# Improving a nanobody against a mosquito CARD domain-containing protein, mutation by mutation

The target is a CARD domain-containing protein from Culicinae, the mosquito subfamily.

Target sequence: MADEVEEVYALLSRHRLTIIRELDQTNLIQILVKNSVINVEDEEQINSEVELEKRCDQLIEVVAKDGFEKFKQFCYAIETECSQLISDLINDKLSQSNEDSKEDTTALITDDYSMENGRTA

Starting nanobody, numbered sequentially along the chain shown: QVQLQESGGGLVQAGGSLRLSCAASGSIVIFDYQGWYRQAPGKQRELLASISSSGNTNYADSVKDRFTISRDNAKNTVYLQINSLKPEDTAVYYCNSFSIGSSDGFSFYWGQGTQVTVSS

Folding the sequences together gives this model.
């Protein structure tokens, strides 16, 4: 089990409703193909599903499968067209790292020596 | 190691403007996203604007006509221009920088925050 694949999958799955909305309201799949985030075979597989929920599940699987690098490509590709999704994803990760400490408005000295991935999960 | 320092906050009358700055220092890595958030008393922290390493910007609907994010890579500084300020914009404003690593997961850094107070 690869930690990065599981982490991306979990993050995207928490935002299924937003992804479904973007699939319905934007050219999300075409944007991803244009930017080579997904290939034509992936596009055909996702679009073969009639239900948006199933399209969303296929999309999440394809993006998470290759870990953080694919997820980064996904984020860059959609950042102008699907800005609410980008906002939701970023805010989710920020909330995970700053659980419960947000009532204090003083300086946040959170990381002193490391940028290891375990700090946020 | 990496530290973010906000500046430019203060007391301003409604309709006024401020420019917030967020300077990065220490062992600087290219960030995938940098952004501005705010938190008013009793409310959750909200994302206002973000800018990617490629320069693409995103804004919350509540502020997109009034706020502008920009970045000066030579100075490692991100700016937030906040115009047409309203009393409901009163909050602590935070900058954040965020990296997506191939083996390290998600890493992010917060500034200390700068208070913006808008008087009616």
């Amino acid at each position: 089990m690869a930690d990065e694949v599981e982490e991306v999958y979990a993050l995207l799955s928490r935002h299924r409703l937003t992804i479904i909305r973007e699939l319905d309201q934007t050219n999300l799949i075409q944007i991803l193909v244009k930017n080579s985030v997904i290939n034509v075979e992936d596009e055909e597989q996702i679009n073969s599903e009639v239900e948006l929920e199933k399209r969303c599940d296929q999309l999440i699987e394809v993006v998470a499968k290759d870990g953080f690098e694919k997820f980064k490509q996904f984020c860059y590709a959609i950042e102008t067209e699907c800005s609410q999704l980008i906002s939701d994803l970023i805010n989710d990760k920020l909330s995970q790292s700053n659980e419960d400490s947000k009532e204090d408005t003083t300086a946040l000295i959170t990381d002193d020596y490391s940028m290891e991935n375990g700090r946020t999960a | 190691q990496v530290q973010l320092q906000e500046s430019g906050g203060g007391l301003v009358q409604a309709g006024g403007s401020l420019r917030l700055s967020c300077a990065a220092s220490g062992s600087i890595v290219i960030f995938d996203y940098q952004g501005w958030y705010r938190q008013a008393p009793g409310k959750q922290r909200e994302l206002l604007a973000s800018i990617s390493s490629s320069g693409n910007t995103n804004y919350a609907d509540s502020v997109k006509d009034r706020f502008t994010i920009s970045r000066d890579n030579a100075k490692n500084t991100v700016y937030l221009q906040i115009n047409s300020l309203k009393p409901e914009d009163t909050a602590v404003y935070y900058c954040n920088s965020f990296s997506i690593g191939s083996s390290d997961g998600f890493s992010f850094y917060w500034g200390q925050g700068t208070q913006v107070t808008v008087s009616s």

The structures and binding outcomes below were all computed from predicted interfaces; nobody has measured any of them.

## 1. F108A

This round's mutation was F108A, in CDR3 of the binder. It strongly outperformed the starting design in silico and became the parent sequence.

F108 had packed on the target's S97. A108 made only slight contact with L94 and S97, while the binder shifted: Y33 gained packing on I86 and Y37 a hydrogen bond to N91, although W110 lost its packing on N98. One plausible reading is that a large aromatic ring was a poor match for a small polar serine.

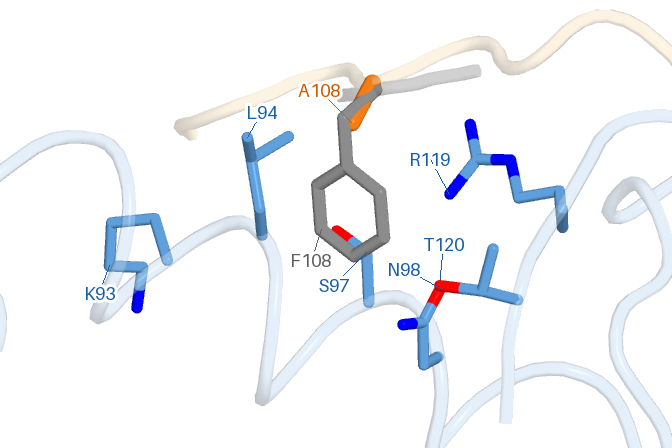
Close-up of F108A, with the old side chain in gray, the new one in orange and target residues, including K93, L94, S97 and N98, in blue. The close-ups each come from a single predicted structure, whose polar contacts are dashed; the description keeps to bonds found in a majority of the models.

## 2. D32S/S53N

Two binder mutations came together here, D32S in CDR1 and S53N in CDR2. The pair underperformed the parent sequence by a wide margin in silico and was dropped.

D32 had formed a salt bridge with the target's K72, and had hydrogen-bonded to and packed on Y76. S32 kept only a light touch on Y76. At the other site, S53's hydrogen bond to Y76 disappeared, leaving N53 grazing E79. Losing the negative charge opposite K72 probably hurt, but the round cannot separate the two mutations.

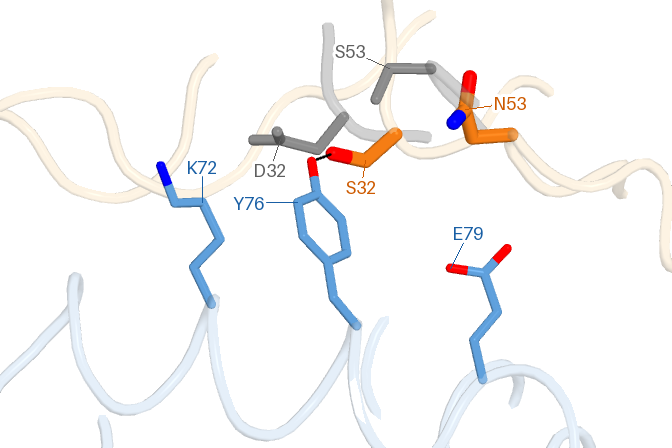
Close-up of D32S and S53N, with target residues K72, Y76 and E79.

## 3. S52L/S103I

S52L changed CDR2 and S103I changed CDR3. The modelled interface deteriorated badly, so the parent sequence stayed as it was.

S52 had hydrogen-bonded to the target's E79; L52 packed on E79, S83 and I86 instead. S103 had no steady contact, whereas I103 packed on F68, F71, K72 and K93. Both new side chains therefore touched more of the target. Against that, the shifted pose also lost Y33's hydrogen bond to E79 and Y37's packing on L94. Giving up polar partners for the charged E79 may have outweighed the added greasy contact.

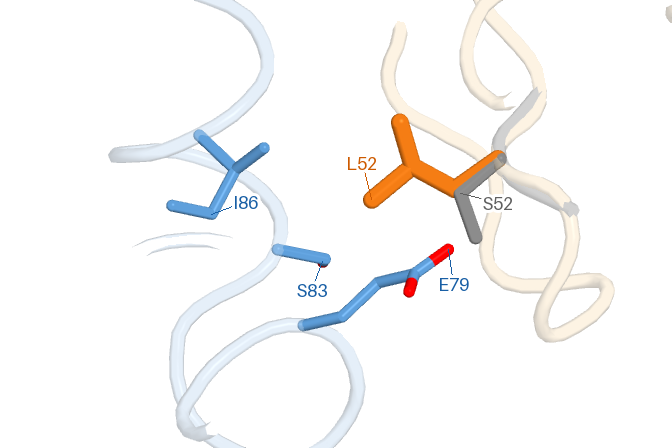
Close-up of S52L, with the old binder laid onto the new pose and target residues E79, S83 and I86.

## 4. S54R/N58L

Both mutations in this round, S54R and N58L, sat in CDR2. Together they outperformed the parent sequence in silico, and both were carried forward.

S54 had only brushed the target's E79. R54 packed on Y76 and its side chain hydrogen-bonded to that residue's backbone. N58 had lightly touched S83 and S87, while L58 packed on S83, Y113 and M115. A likely reason is reach: two longer side chains turned marginal positions into real contacts. How the gain divides between them is unknown.

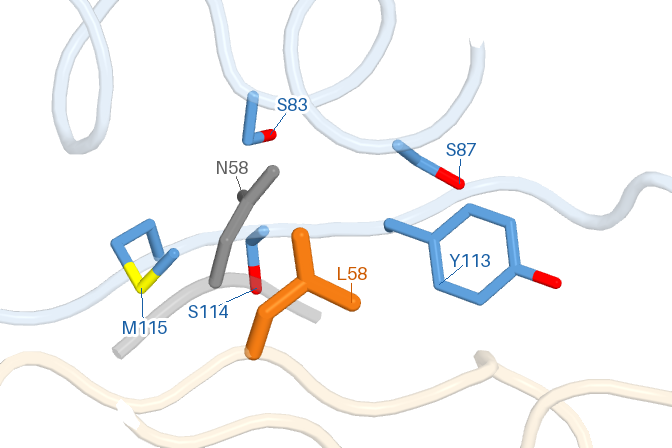
Close-up of N58L, with target residues S83, S87, Y113, S114 and M115.

## 5. F106Y

F106Y, a single CDR3 mutation, added one hydroxyl to an aromatic ring. It underperformed in silico, and F106 was kept.

F106 had packed on the target's E7, L11, F68, F71 and K93. Y106 kept F68 and K93, picked up S97, and lost the other three. F98 and I100 gained some packing elsewhere, evidently without making up the difference. The extra polar group was probably unwelcome in a largely hydrophobic patch.

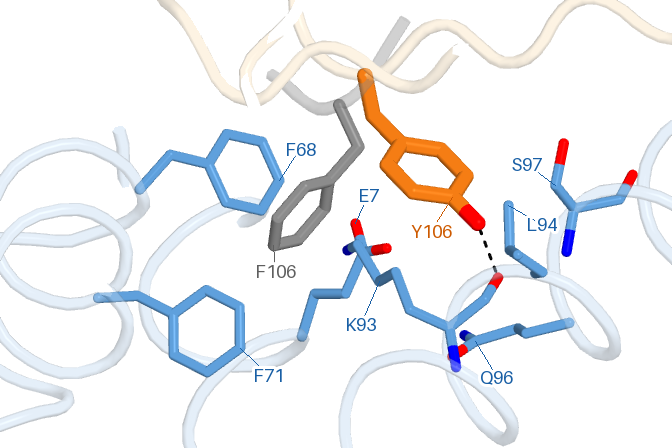
Close-up of F106Y, with target residues including E7, F68, F71, K93 and S97.

## 6. I30S/S50I

This round paired I30S in CDR1 with S50I in CDR2. The modelled interface improved, and the double mutant became the new parent sequence.

Position 30 had no steady target contact before or after. At position 50, a serine that barely reached the target's I90 became an isoleucine packed on it. Matching a hydrophobic side chain to a hydrophobic partner is the likelier source of the gain, though neither mutation was tested alone.

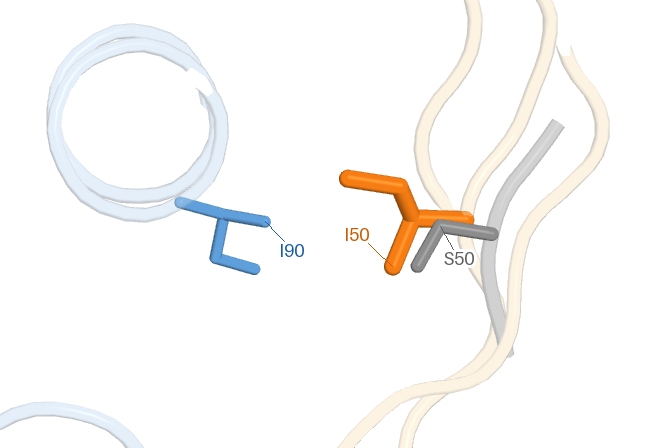
Close-up of S50I, with target residue I90.

## 7. N56V/I100L

N56V in CDR2 was combined with I100L in CDR3. The pair underperformed the parent sequence in silico and was not kept.

N56 had hydrogen-bonded to the target's E79 and packed on E79 and T80; V56 kept only the packing on E79. L100 still packed on F71, K72 and C75, as I100 had, but the backbone hydrogen bond from position 100 to K72 was gone. Y33 also lost its packing on C75 and Y76. Leucine is the same size as isoleucine but differently branched, so a subtle misfit is possible; the pair alone doesn't say which mutation mattered.

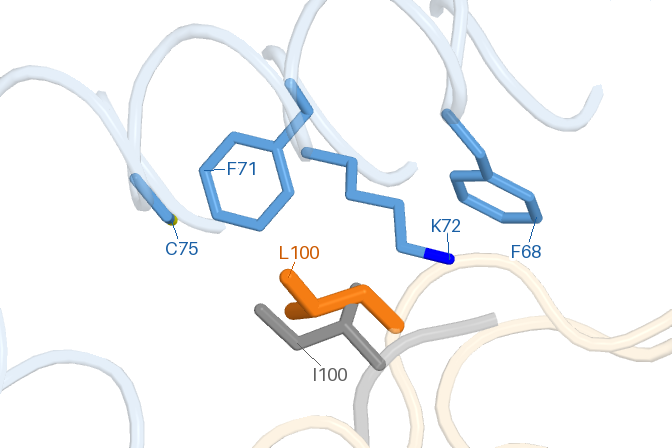
Close-up of I100L, with target residues F68, F71, K72 and C75.

## 8. D32Q/F98P

D32Q altered CDR1 and F98P altered CDR3. In silico the combination fell far short of the parent sequence, which was retained.

Q32 still packed on the target's K72 and Y76, but D32's salt bridge with K72 and hydrogen bond to Y76 were lost. F98 had packed on I90 and K93, while P98 barely met I90. Y33 lost its contacts with C75, Y76 and E79 as well. Glutamine is polar but uncharged, so it cannot replace aspartate's charge pairing with K72, a probable part of the damage alongside the proline.

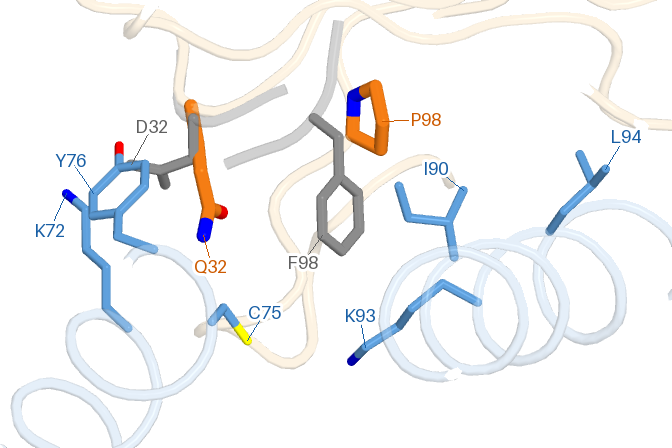
Close-up of D32Q and F98P, with target residues including K72, C75, Y76, I90 and K93.

## 9. L58N/I100L

L58N returned CDR2 position 58 to its starting residue, and I100L came with it in CDR3. The modelled interface deteriorated severely, and neither mutation was adopted.

N58 kept packing on the target's S83 and even gained a hydrogen bond to S87. L100 packed on K72, C75 and Y76, losing F71 and the backbone hydrogen bond to K72. D32 lost its packing on K72, and Y33 its packing on C75 and Y76. The deficit was larger than when I100L accompanied N56V, which hints that L58 is worth keeping, perhaps for its hydrophobic bulk.

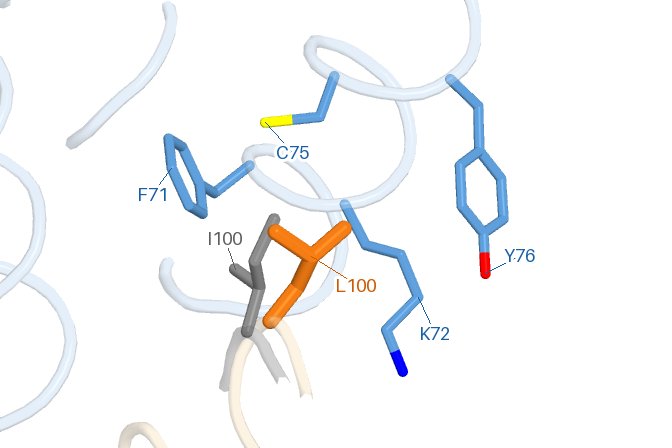
Close-up of I100L, with the old binder laid onto the new pose and target residues F71, K72, C75 and Y76.

## 10. N56V

Here N56V was tried on its own in CDR2. It performed on a par with the parent sequence in silico, so N56 stayed.

As before, V56 lost the hydrogen bond to the target's E79 and the packing on T80, keeping only the packing on E79. That bond seems dispensable in the model, perhaps because other binder residues also engage E79. The result also points to I100L, or its combination with N56V, as the source of the loss in round 7.

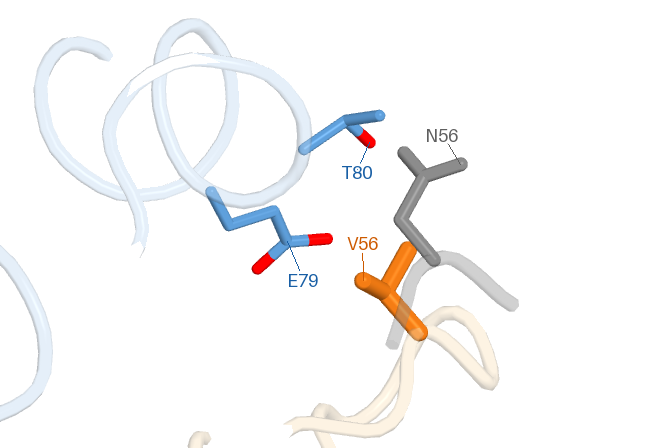
Close-up of N56V, with target residues E79 and T80.

## 11. D32Y/Y33L

Two neighbouring CDR1 residues changed together, D32Y and Y33L. They underperformed by a large margin in silico, and the parent sequence held.

Y32 hydrogen-bonded to the target's E79 and to the backbone of C75, taking over bonds that Y33 had made, but the salt bridge from D32 to K72 was gone. L33 kept only I90 from Y33's wide footprint of C75, Y76, I86 and I90. I50 and L58 also lost packing in the shifted pose. Moving the tyrosine one position along evidently didn't compensate, probably because the charge pairing had no replacement.

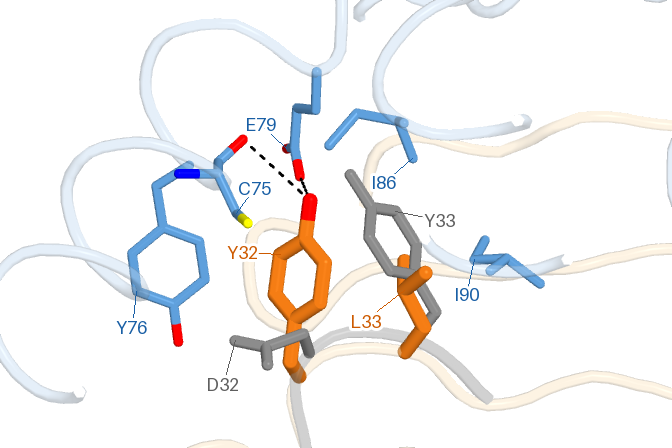
Close-up of D32Y and Y33L, with the old binder laid onto the new pose and target residues C75, Y76, E79, I86 and I90.

## 12. S107Q

S107Q lengthened a polar CDR3 side chain. It made essentially no difference in silico, and S107 was retained.

Neither residue had a steady contact with the target. With nothing to gain or lose at the interface, a neutral prediction is unsurprising.

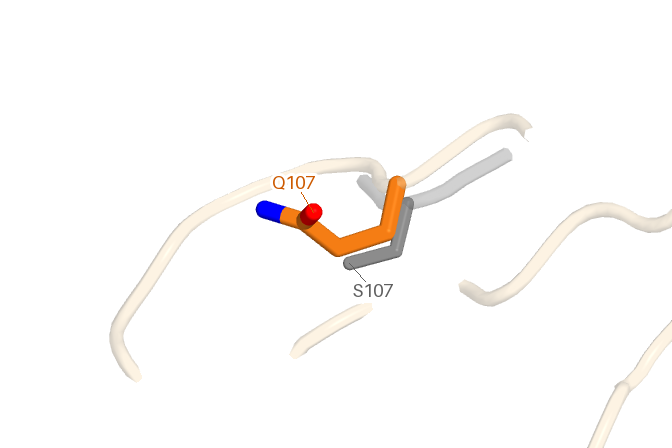
Close-up of S107Q, where no target residue is close enough to be drawn.

## 13. Y33M/N56M

Methionine went in at two places, Y33M in CDR1 and N56M in CDR2. The double mutant underperformed the parent sequence in silico and was discarded.

M33 still packed on the target's I86 and I90, but lost C75, Y76 and both of Y33's hydrogen bonds, to E79 and to the backbone of C75. M56 kept the packing on E79 and T80 without the hydrogen bond to E79. Methionine has no hydroxyl, so it could not replace tyrosine's polar contacts. That is the likelier problem, since losing N56's bond had been tolerated in round 10.

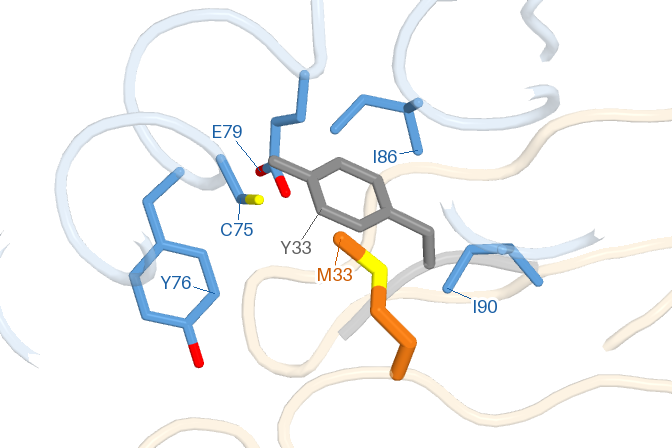
Close-up of Y33M, with target residues C75, Y76, E79, I86 and I90.

## 14. N56Y/I100K

N56Y in CDR2 was joined by I100K in CDR3. The modelled interface deteriorated sharply, leaving the parent sequence in place.

Y56 packed on the target's E79 and T80 and hydrogen-bonded to the backbone of E79, so that site remained engaged. K100 gained a salt bridge with E69 but gave up all of I100's packing on F71, K72 and C75, along with the backbone hydrogen bond to K72. Placing a positive charge where a hydrophobic residue had packed, close to the target's own K72, probably cost more than the new salt bridge returned.

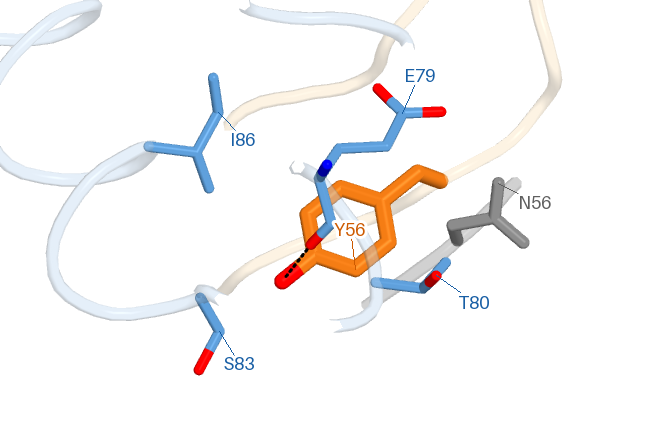
Close-up of N56Y, with target residues E79, T80, S83 and I86.

## 15. R54K/G105F

R54K was a conservative CDR2 swap, while G105F put a large ring into CDR3. The result was level with the parent sequence in silico, and neither mutation was carried forward.

K54 kept its packing on the target's Y76 but lost the hydrogen bond to its backbone. F105 packed on E7, V8, L11, F68, F71 and K93, a broad new contact. Meanwhile N96 lost L94, F98 lost K93 and F106 lost E7. The new ring may simply have displaced existing contacts as it added its own.

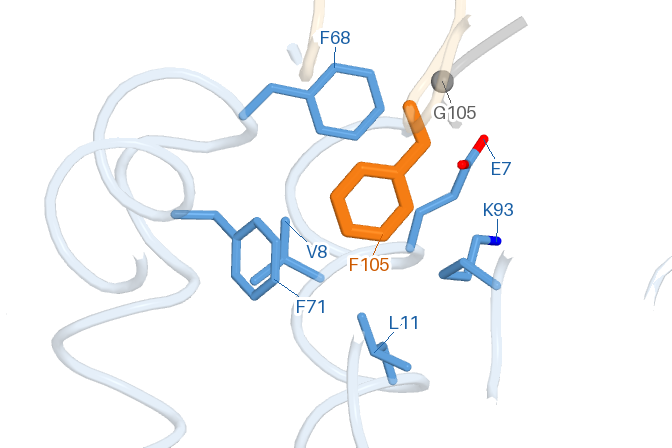
Close-up of G105F, with target residues E7, V8, L11, F68, F71 and K93.

## 16. Y33V/I100W

Y33V trimmed a CDR1 side chain, and I100W enlarged one in CDR3. The pair was far behind the parent sequence in silico and was rejected.

V33 packed only on the target's I90, losing Y33's hydrogen bonds and the rest of its packing. W100 touched F71, K72, C75, I86, L89, I90 and K93, many more residues than I100 had, but lost the backbone hydrogen bond to K72. Valine can't supply tyrosine's polar contacts, which probably contributed; the contacts alone don't show how much harm the tryptophan did.

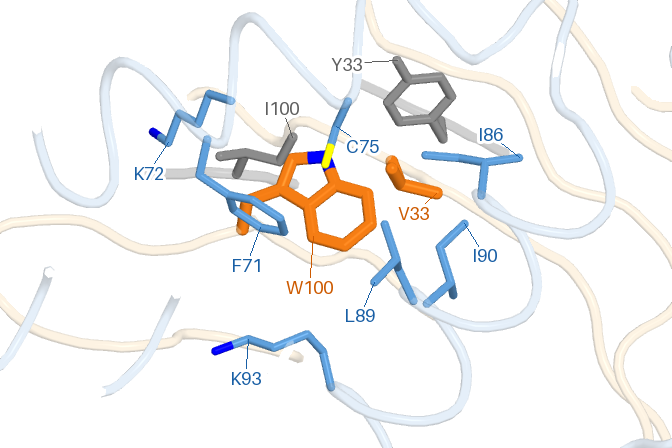
Close-up of Y33V and I100W, with target residues F71, K72, C75, I86, L89, I90 and K93.

## 17. I50N/R54I

Two CDR2 positions changed, I50N and R54I. This combination underperformed in silico, so I50 and R54 remained.

N50 barely contacted the target's I90, on which I50 had packed. I54 packed on Y76 and E79 but lost R54's hydrogen bond to the backbone of Y76. Polarity was in effect reversed at both sites, which plausibly explains the loss without showing which site dominated.

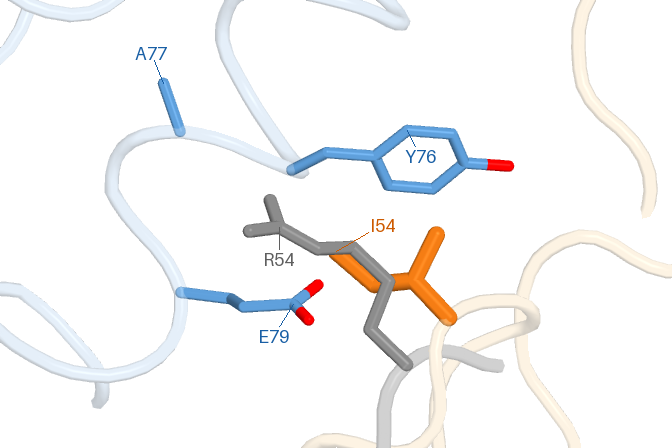
Close-up of R54I, with target residues Y76, A77 and E79.

## 18. F98V

F98V, a lone CDR3 mutation, replaced an aromatic ring with a smaller hydrophobic side chain. It outperformed the parent sequence in silico and was carried forward.

F98 had packed on the target's I90 and K93; V98 packed on I90 and L94. Around it, A108 gained packing on K93, the backbone of F106 hydrogen-bonded to K93, and W110 hydrogen-bonded to the backbone of L94. I100 lost its packing on C75. Valine may suit this spot by staying hydrophobic while leaving its neighbours more room.

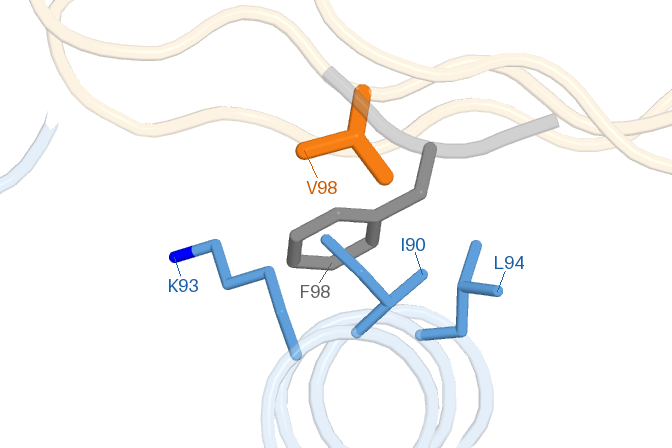
Close-up of F98V, with target residues I90, K93 and L94.

## The final design

The overall best was the round 18 sequence, predicted to be far better than the starting design. It carries I30S, S50I, S54R, N58L, F98V and F108A.

Final sequence: QVQLQESGGGLVQAGGSLRLSCAASGSIVSFDYQGWYRQAPGKQRELLAIISSRGNTLYADSVKDRFTISRDNAKNTVYLQINSLKPEDTAVYYCNSVSIGSSDGFSAYWGQGTQVTVSS

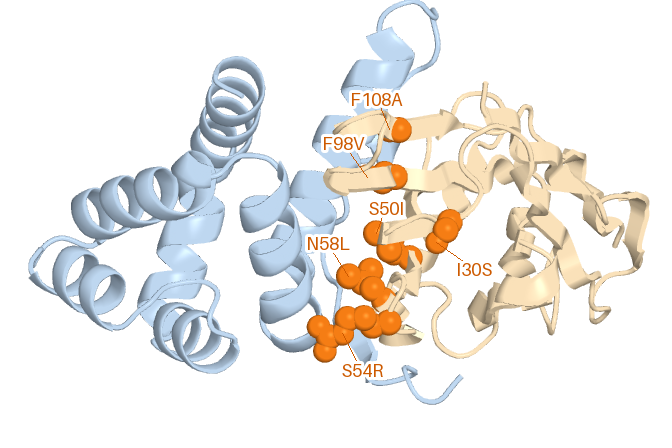
The whole final complex, with the target in pale blue, the binder in pale orange, and the side chains that differ from the start as orange spheres.

## What this target wants from a binder

The predictions favor a negative charge at binder position 32, facing the target's K72. Serine, glutamine and tyrosine there all came with large losses, though always alongside another mutation. They also favor tyrosine at 33, which combines hydrogen bonds to E79 and the C75 backbone with packing on C75, Y76, I86 and I90. Leucine, methionine and valine all accompanied losses, again never alone.

In CDR3, F106 suits the hydrophobic patch around L11, F68 and F71, and the single mutation to tyrosine was unfavorable. Isoleucine looks best at 100: leucine, lysine and tryptophan all appeared in losing pairs, and the leucine case is the clearer one because its partner N56V was neutral alone. Smaller hydrophobic residues were favored at 98 and 108, where each swap from phenylalanine was tested singly. Proline at 98 came with a large loss, but D32 had changed too.

In CDR2, the model prefers isoleucine at 50 against I90, leucine at 58 near S83, and a long, positively charged side chain at 54 beside Y76, although these preferences rest on paired mutations. S52 and S53 are best left as small polar residues until they are tested alone. Position 56 tolerates valine, and 107 appears free to vary.

The broader caution is to avoid judging a mutation by how much it touches. L52, I103 and W100 all added contacts in designs that were predicted to be much worse. Here, keeping the charge at 32, the tyrosine at 33 and a well-fitted hydrophobic CDR3 looks more valuable than adding bulk.